# Side-chain replacements in a minibinder against a LysR-family regulatory protein

The target was a LysR-family helix-turn-helix regulatory protein from Pseudomonadota.

Target sequence: MIETRLLRQFIALAEEPDFRRAAERLHMAQPPLSQAILRLEEQLGYPVFARTNRKVDLTAAGTAFLATARQVLAALEQGVAETRRVAQGRAGHLRPGFIQVTPYAHVLDALPFPLCT

Starting binder sequence: SEERRRRFILTAADYALMDYEDEDLPPEDREASVRKAYNGLSEYVRENGLGGSARSLMRRAMRYMEELQ

Computed backbone of the complex, before any changes:
Amino acid sequence: MIETRLLRQFIALAEEPDFRRAAERLHMAQPPLSQAILRLEEQLGYPVFARTNRKVDLTAAGTAFLATARQVLAALEQGVAETRRVAQGRAGHLRPGFIQVTPYAHVLDALPFPLCT
Amino acid sequence: SEERRRRFILTAADYALMDYEDEDLPPEDREASVRKAYNGLSEYVRENGLGGSARSLMRRAMRYMEELQ
């Protein structure tokens, strides 16, 4: 499974196409970053960067994956924000913390409170 | 595939040599990087021979190993 940390590391190098500068932006050493990129490429089965004369460029596969990586991280951020809004009651349509269930399966045997609406 | 595995080994060696070339890294991390590249390339050459990009990568690795003396 491709971890979100790999996506952030990939995006950082795509935006700062110099391993040393990308590692600095990420507050990490360069060797762990180069290993992360190798792991990502192994998981994808194709290179996402090409190096020529110490210059780093996205491959065609890398350009395609960059769009996907950004969309995945944006969707995750939006999901976290929505979850917090729901938990704080801002969605306003359901009672937080209440479970209303039928009395048939569980409450008949053990529980003194109703489980259904 | 075996071709994809061989390509990955050469790419990993290139990245490790690139890390050695970064003079801002701590000396022990630089040494570890070139030793990793040299060991991986040595095994690759034993299995596949010293052709193509493996030759140029091995020359770089050997030069950097000499610098560590």

All structures and outcomes below are predictions from a structural model, plausible but not verified by measurement.

## Step 1: Phe8His/Arg59Glu

Binder Phe8 packed against target Leu38 and Glu42, while Arg59 had no stable contact. Replacing both was computed to be unfavorable, and the starting design remained the baseline. The variant could not be placed reliably, leaving the cause unclear.

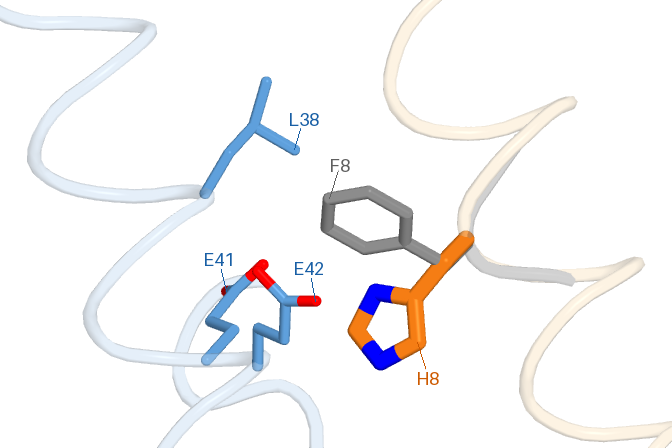
Phe8His overlaid on the earlier pose near target Leu38, Glu41 and Glu42, with the old side chain gray, the new one orange and target residues blue. In every panel, a dashed line is a polar contact in that particular model; the description keeps to bonds found in a majority of the models.

## Step 2: Thr11Ser/Asp14Phe/Ser53Asp

Binder Thr11 grazed target Leu38 and Glu41, Asp14 formed a salt bridge with target Arg51, and Ser53 made no lasting contact. The variant was far superior by the score and became the baseline.

Ser11 hydrogen-bonded to target Glu41 and Arg51, Phe14 packed against Arg51, and Asp53 took over the salt bridge. Binder Arg4 and Arg7 gained hydrogen bonds to the target backbone, although Tyr15 and Met18 left Arg51, and Asp19 lost its bond to target Gln30. Surrounding the arginine with an aromatic face, a hydroxyl and a carboxylate probably helped, but no replacement could be credited alone.

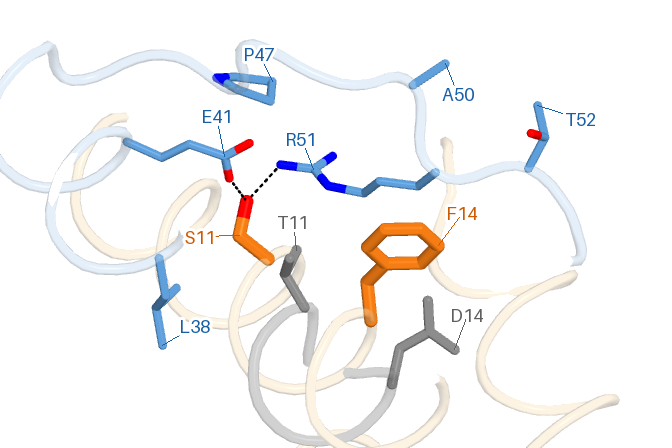
Thr11Ser and Asp14Phe with target Leu38, Glu41 and Arg51.

## Step 3: Phe8Tyr/Tyr15Phe/Leu57Phe

Binder Tyr15 lay against target Phe19, Ser34, Ile37, Leu38 and Glu41, hydrogen-bonding to the last. Phe8 rested on target Leu38 and Glu42, and Leu57 brushed Arg51. By the model, this variant was much less likely to bind. No dependable pose emerged. Losing the Tyr15 hydroxyl may have mattered, as may the added bulk at the other positions.

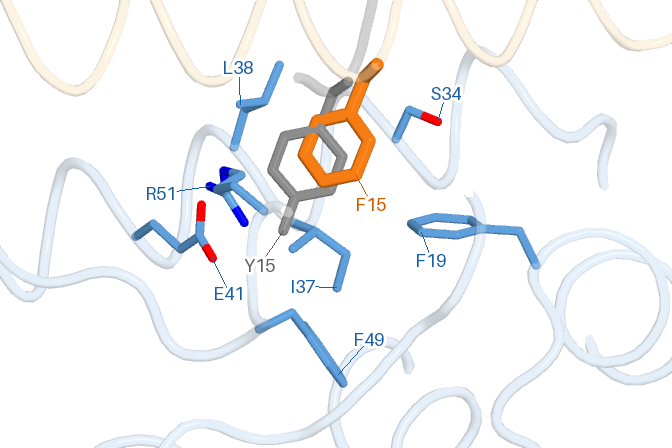
Tyr15Phe with target Phe19, Ile37, Leu38 and Glu41.

## Step 4: Tyr15Ile/Leu57Ala

These replacements shortened binder Tyr15, with its broad contact from target Phe19 to Glu41, and Leu57, at the edge of target Arg51. They were computed to be strongly unfavorable. Placement was uncertain, plausibly because isoleucine offers neither the ring's reach nor its hydroxyl.

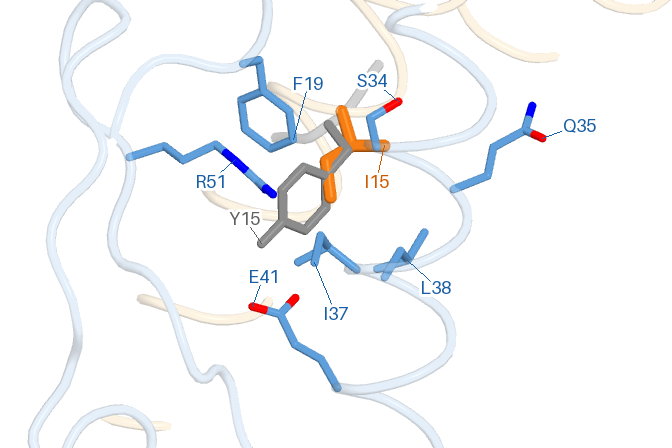
Tyr15Ile with target Phe19, Ser34, Leu38 and Glu41.

## Step 5: Leu10Val/Asp53Asn/Arg60Glu

Binder Leu10 and Asp53 both packed on target Arg51, Asp53 also pairing with its charge, while Arg60 lightly touched target Arg51, Asn53 and Arg54. The result was far inferior by the score. The model settled on no binding mode. Neutralizing Asp53 and shortening Leu10 may together have loosened the hold on Arg51.

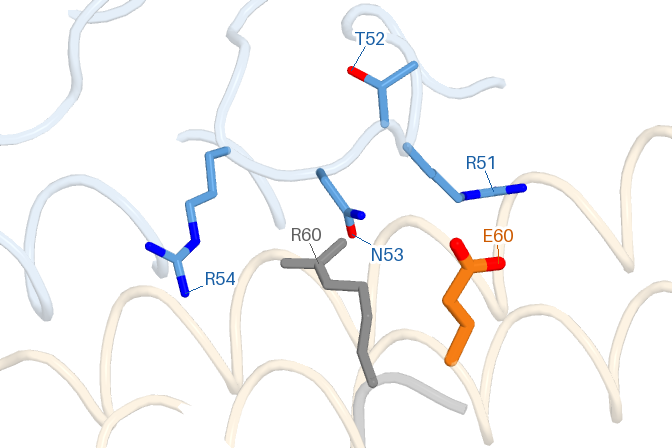
Arg60Glu overlaid on the earlier pose near target Arg51, Asn53 and Arg54.

## Step 6: Ser11Arg/Asp19Phe

Binder Ser11 hydrogen-bonded to target Glu41 and Arg51, and Asp19 packed on target Pro31 and bonded to Ser34. The model judged the variant much less likely to bind.

Arg11 formed a salt bridge with target Glu41 and reached Pro47 and the Phe49 backbone. The binder's new Phe19 packed on target Phe19, Gln30, Pro31 and Ser34. However, the pose shifted, and binder Arg4 and Arg7 lost contacts around target residues 43–46. The larger side chains apparently made their contacts at the expense of the overall fit.

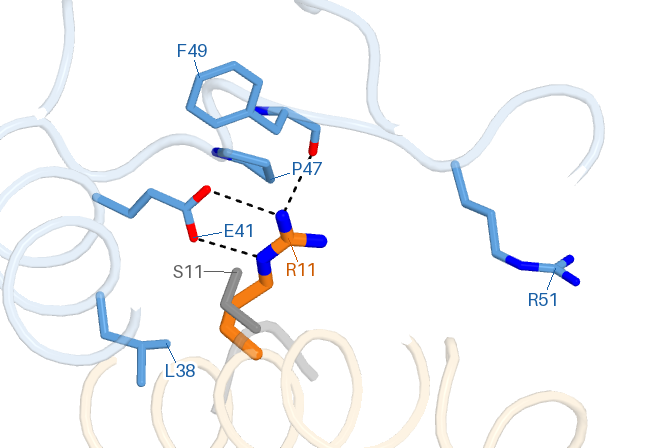
Ser11Arg with target Glu41, Pro47, Phe49 and Arg51.

## Step 7: Met18Gln/Asp22Gln/Leu25Val

Binder Met18 packed on target Phe19 and made a backbone hydrogen bond to Gln30. In the following loop, Asp22 touched target Gln30 and Leu25 touched Pro31. The combination was computed to be unfavorable. Both glutamines kept the earlier contacts, but Val25 no longer held Pro31, perhaps being too short. Interactions of binder Arg7, Leu10 and Asp53 with target Arg51 were also lost.

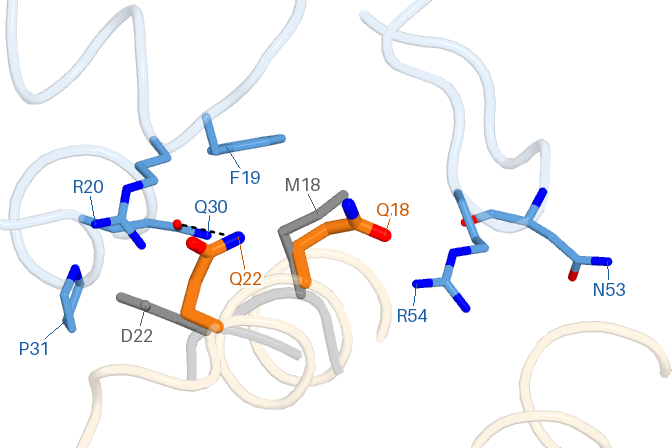
Met18Gln and Asp22Gln with target Phe19, Arg20 and Gln30.

## Step 8: Phe8Arg/Tyr15Leu

Binder Phe8 and Tyr15 both rested on target Leu38, with Phe8 also contacting Glu42 and Tyr15 bonding to Glu41. The score placed their replacement far below the baseline. No reliable complex was predicted, possibly because Leu38 had lost both aromatic partners.

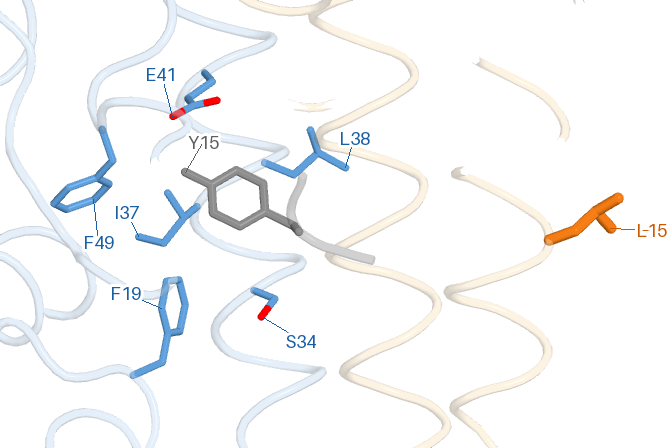
Tyr15Leu overlaid on the earlier pose near target Phe19, Leu38 and Glu41.

## Step 9: Phe8Arg/Ser11Arg/Phe14Asp

Binder Phe8 covered target Leu38 and Glu42, Ser11 bridged Glu41 and Arg51, and Phe14 lay against Arg51. Making all three charged was computed to be highly unfavorable. The pose was unresolved. Charges complementary to nearby target residues seemingly could not substitute for close packing.

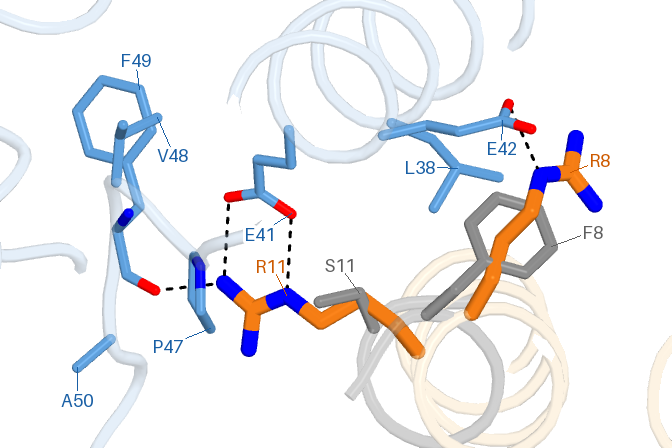
Ser11Arg and Phe8Arg with target Leu38, Glu41, Glu42 and Pro47.

## Step 10: Phe8Tyr/Asp19Ser/Glu21Ile

Binder Phe8 contacted target Leu38 and Glu42, Asp19 contacted Pro31 and Ser34, and Glu21 formed a salt bridge with target Arg54. This variant was much less likely to bind, by the model. It lacked a trustworthy pose. Isoleucine cannot pair with Arg54, although the other replacements may have contributed.

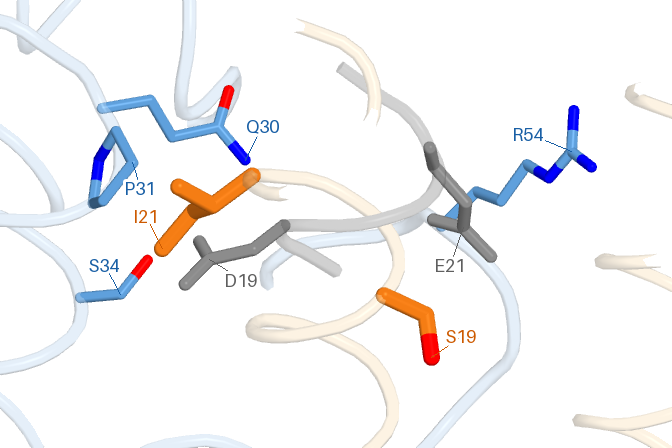
Glu21Ile and Asp19Ser overlaid on the earlier pose near target Gln30, Pro31, Ser34 and Arg54.

## Step 11: Ser11Gly/Asp22Phe/Glu23Ala

Binder Ser11 bonded to target Glu41 and Arg51, Asp22 packed on Gln30, and Glu23 had no persistent partner. By the score, the variant was greatly inferior. Its position on the target was undetermined. Glycine removes the bridging hydroxyl and tends to destabilize helices, either of which could have played a part.

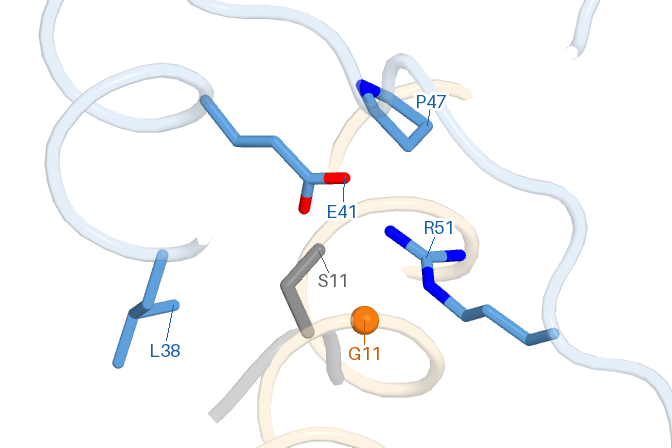
Ser11Gly overlaid on the earlier pose near target Glu41 and Arg51.

## Step 12: Phe14Tyr/Glu23Gln/Leu25Asp

Binder Phe14 packed on target Arg51 and Leu25 on Pro31, while Glu23 had no regular contact. These replacements were computed to be unfavorable. Tyr14 kept the packing and added a hydrogen bond to the target Ala50 backbone, and Gln23 grazed target Arg20. Asp25 lost Pro31, suggesting, as in step 7, that this nonpolar contact was useful.

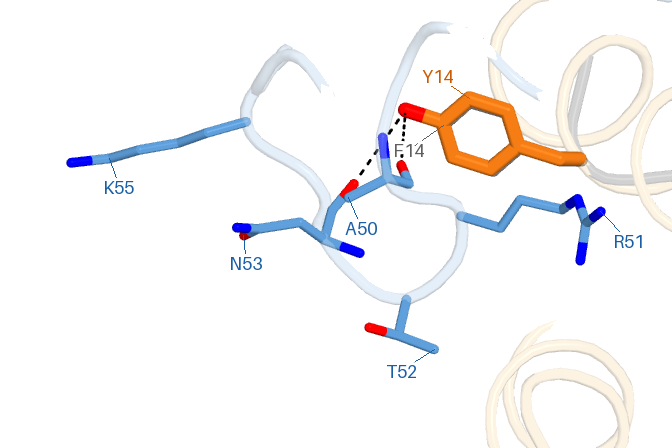
Phe14Tyr with target Ala50, Arg51 and Thr52.

## Step 13: Tyr15Glu/Arg60Leu

Binder Tyr15 spanned the target surface from Phe19 to Glu41, whereas Arg60 only skimmed target Arg51, Asn53 and Arg54. Binding became much less likely, by the model. No credible pose was found. Glu15 would put a negative charge beside target Glu41 and a largely nonpolar patch, probably a poor match for both.

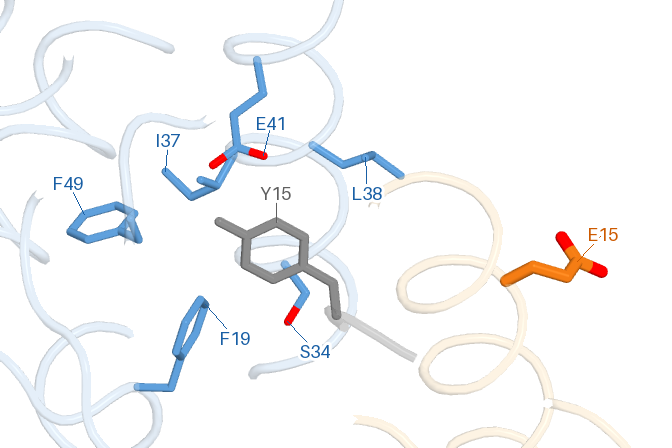
Tyr15Glu overlaid on the earlier pose near target Phe19, Ile37, Leu38 and Glu41.

## Step 14: Met18Asn/Asp22Asn

Binder Met18 contacted target Phe19 and, through a backbone hydrogen bond, Gln30, on which Asp22 also packed. The pair was computed to be favorable and was carried forward into the baseline.

Asn18 kept the methionine's contacts. Asn22 packed on target Arg20 and Gln30 and hydrogen-bonded to Gln30, as binder Asp19 now did again. The richer bonding around Gln30 probably outweighed the loss of binder Arg4's bond to the target Gln43 backbone and two like-charge approaches, binder Asp24 to target Glu24 and binder Arg60 to target Arg54.

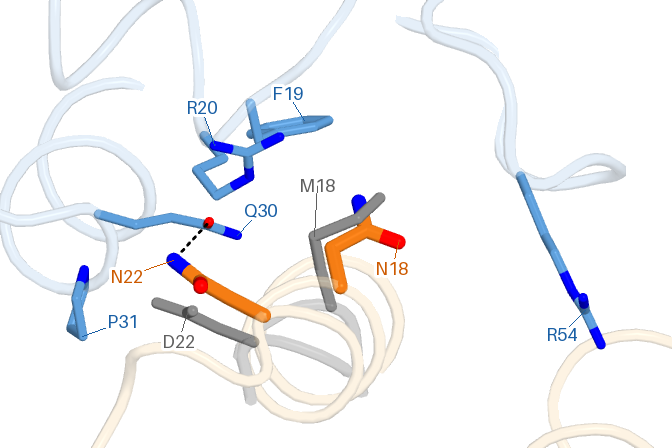
Met18Asn and Asp22Asn with target Phe19, Arg20 and Gln30.

## Step 15: Arg7Ala/Leu50Asp/Arg59Glu

Binder Arg7 packed on target Tyr46 and made hydrogen bonds involving backbone atoms with Gly45 and Arg51. Leu50 and Arg59 had no consistent target contacts. The variant proved far inferior by the score. It could not be positioned with confidence, and the contacts did not reveal which replacement was responsible.

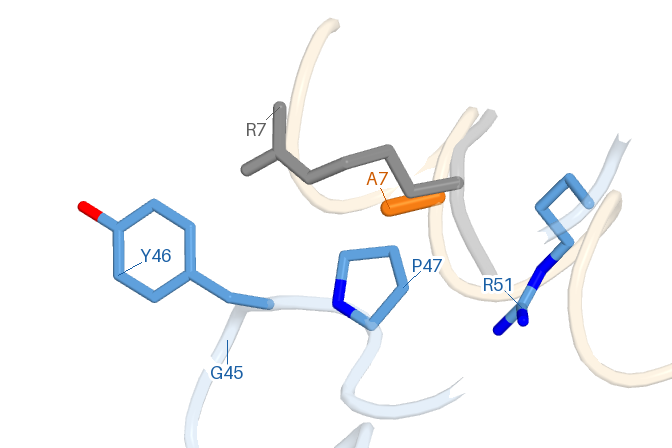
Arg7Ala with target Gly45, Tyr46, Pro47 and Arg51.

## Step 16: Phe8Ala/Asp53Ala

Binder Phe8 packed on target Leu38 and Glu42, and Asp53 was salt-bridged to target Arg51. Truncating both was computed to be strongly unfavorable. Ala8 scarcely reached Leu38, and Ala53 touched Arg51 without pairing with its charge. Binder Arg7 and Leu10 also lost interactions with Arg51, and Glu21 lost its salt bridge to target Arg54. Weakening two anchors likely loosened their surroundings.

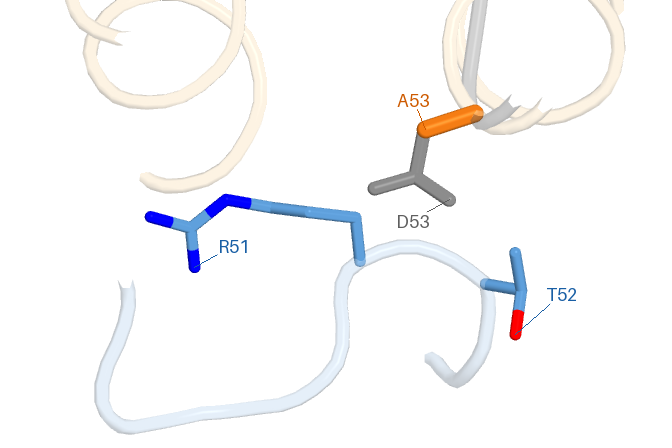
Asp53Ala with target Arg51 and Thr52.

## Step 17: Arg7Ala/Phe8His

Binder Arg7 engaged target Gly45, Tyr46 and Arg51, and Phe8 lay on Leu38 and Glu42. The variant was about level with the baseline by the score and was not adopted.

His8 preserved the packing, Ala7 only brushed target Pro47 and Arg51, and binder Arg4 lost its bond to the target Glu42 backbone. Histidine's flat ring could apparently stand in for phenylalanine, and the Arg7 side chain seemed dispensable. This cast suspicion on Arg59Glu, shared by steps 1 and 15, although it was never tested alone.

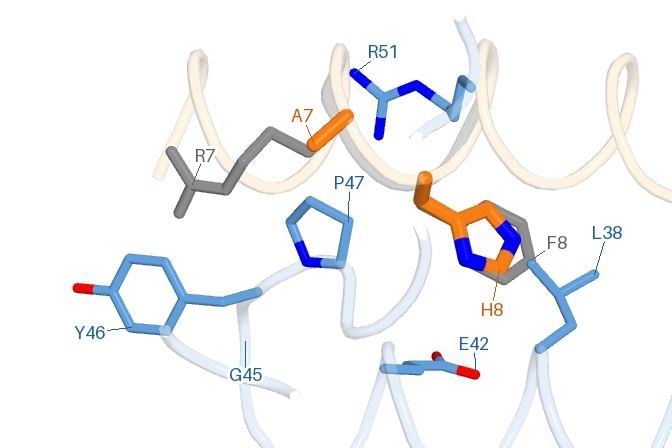
Arg7Ala and Phe8His with target Leu38, Glu42, Tyr46 and Arg51.

## Resulting design and target preferences

The best design came from step 14 and carried Thr11Ser/Asp14Phe/Met18Asn/Asp22Asn/Ser53Asp. It was far superior to the start by the score, with a confidently predicted interface.

Final binder sequence: SEERRRRFILSAAFYALNDYENEDLPPEDREASVRKAYNGLSEYVRENGLGGDARSLMRRAMRYMEELQ

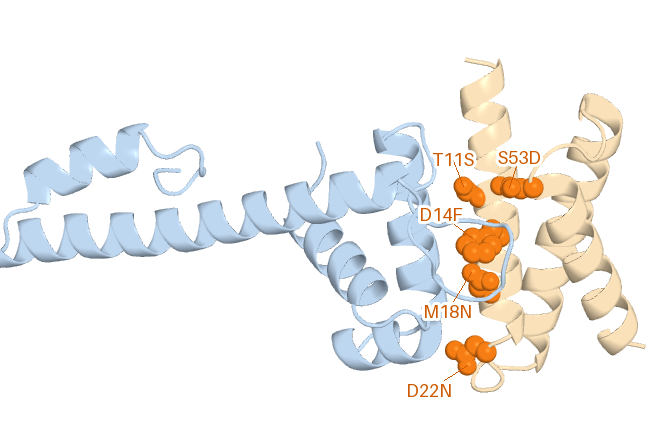
The final complex, with the target pale blue, the binder pale orange and side chains differing from the start as orange spheres.

Because replacements were always combined, individual preferences remain inferences. The predictions favored an interface carried by the binder's first helix, with tyrosine at position 15 covering target Phe19, Ile37 and Leu38 and bonding to Glu41, and a flat ring at position 8, phenylalanine or possibly histidine, over Leu38 and Glu42. Around target Arg51, they favored a small hydroxyl at binder position 11, nonpolar packing from Leu10 and Phe14, and a carboxylate at 53. Short polar side chains at binder positions 18, 19 and 22 suited the region around target Gln30, with Leu25 on Pro31 and Glu21 paired with Arg54.

The predictions argued against variants that replaced binder Tyr15, put arginine or glycine at 11, put alanine, arginine or tyrosine at 8, neutralized Asp53, exchanged Leu25 for valine or aspartate, or reversed the charge of Arg59. Added contacts were not enough when the established fit was disturbed.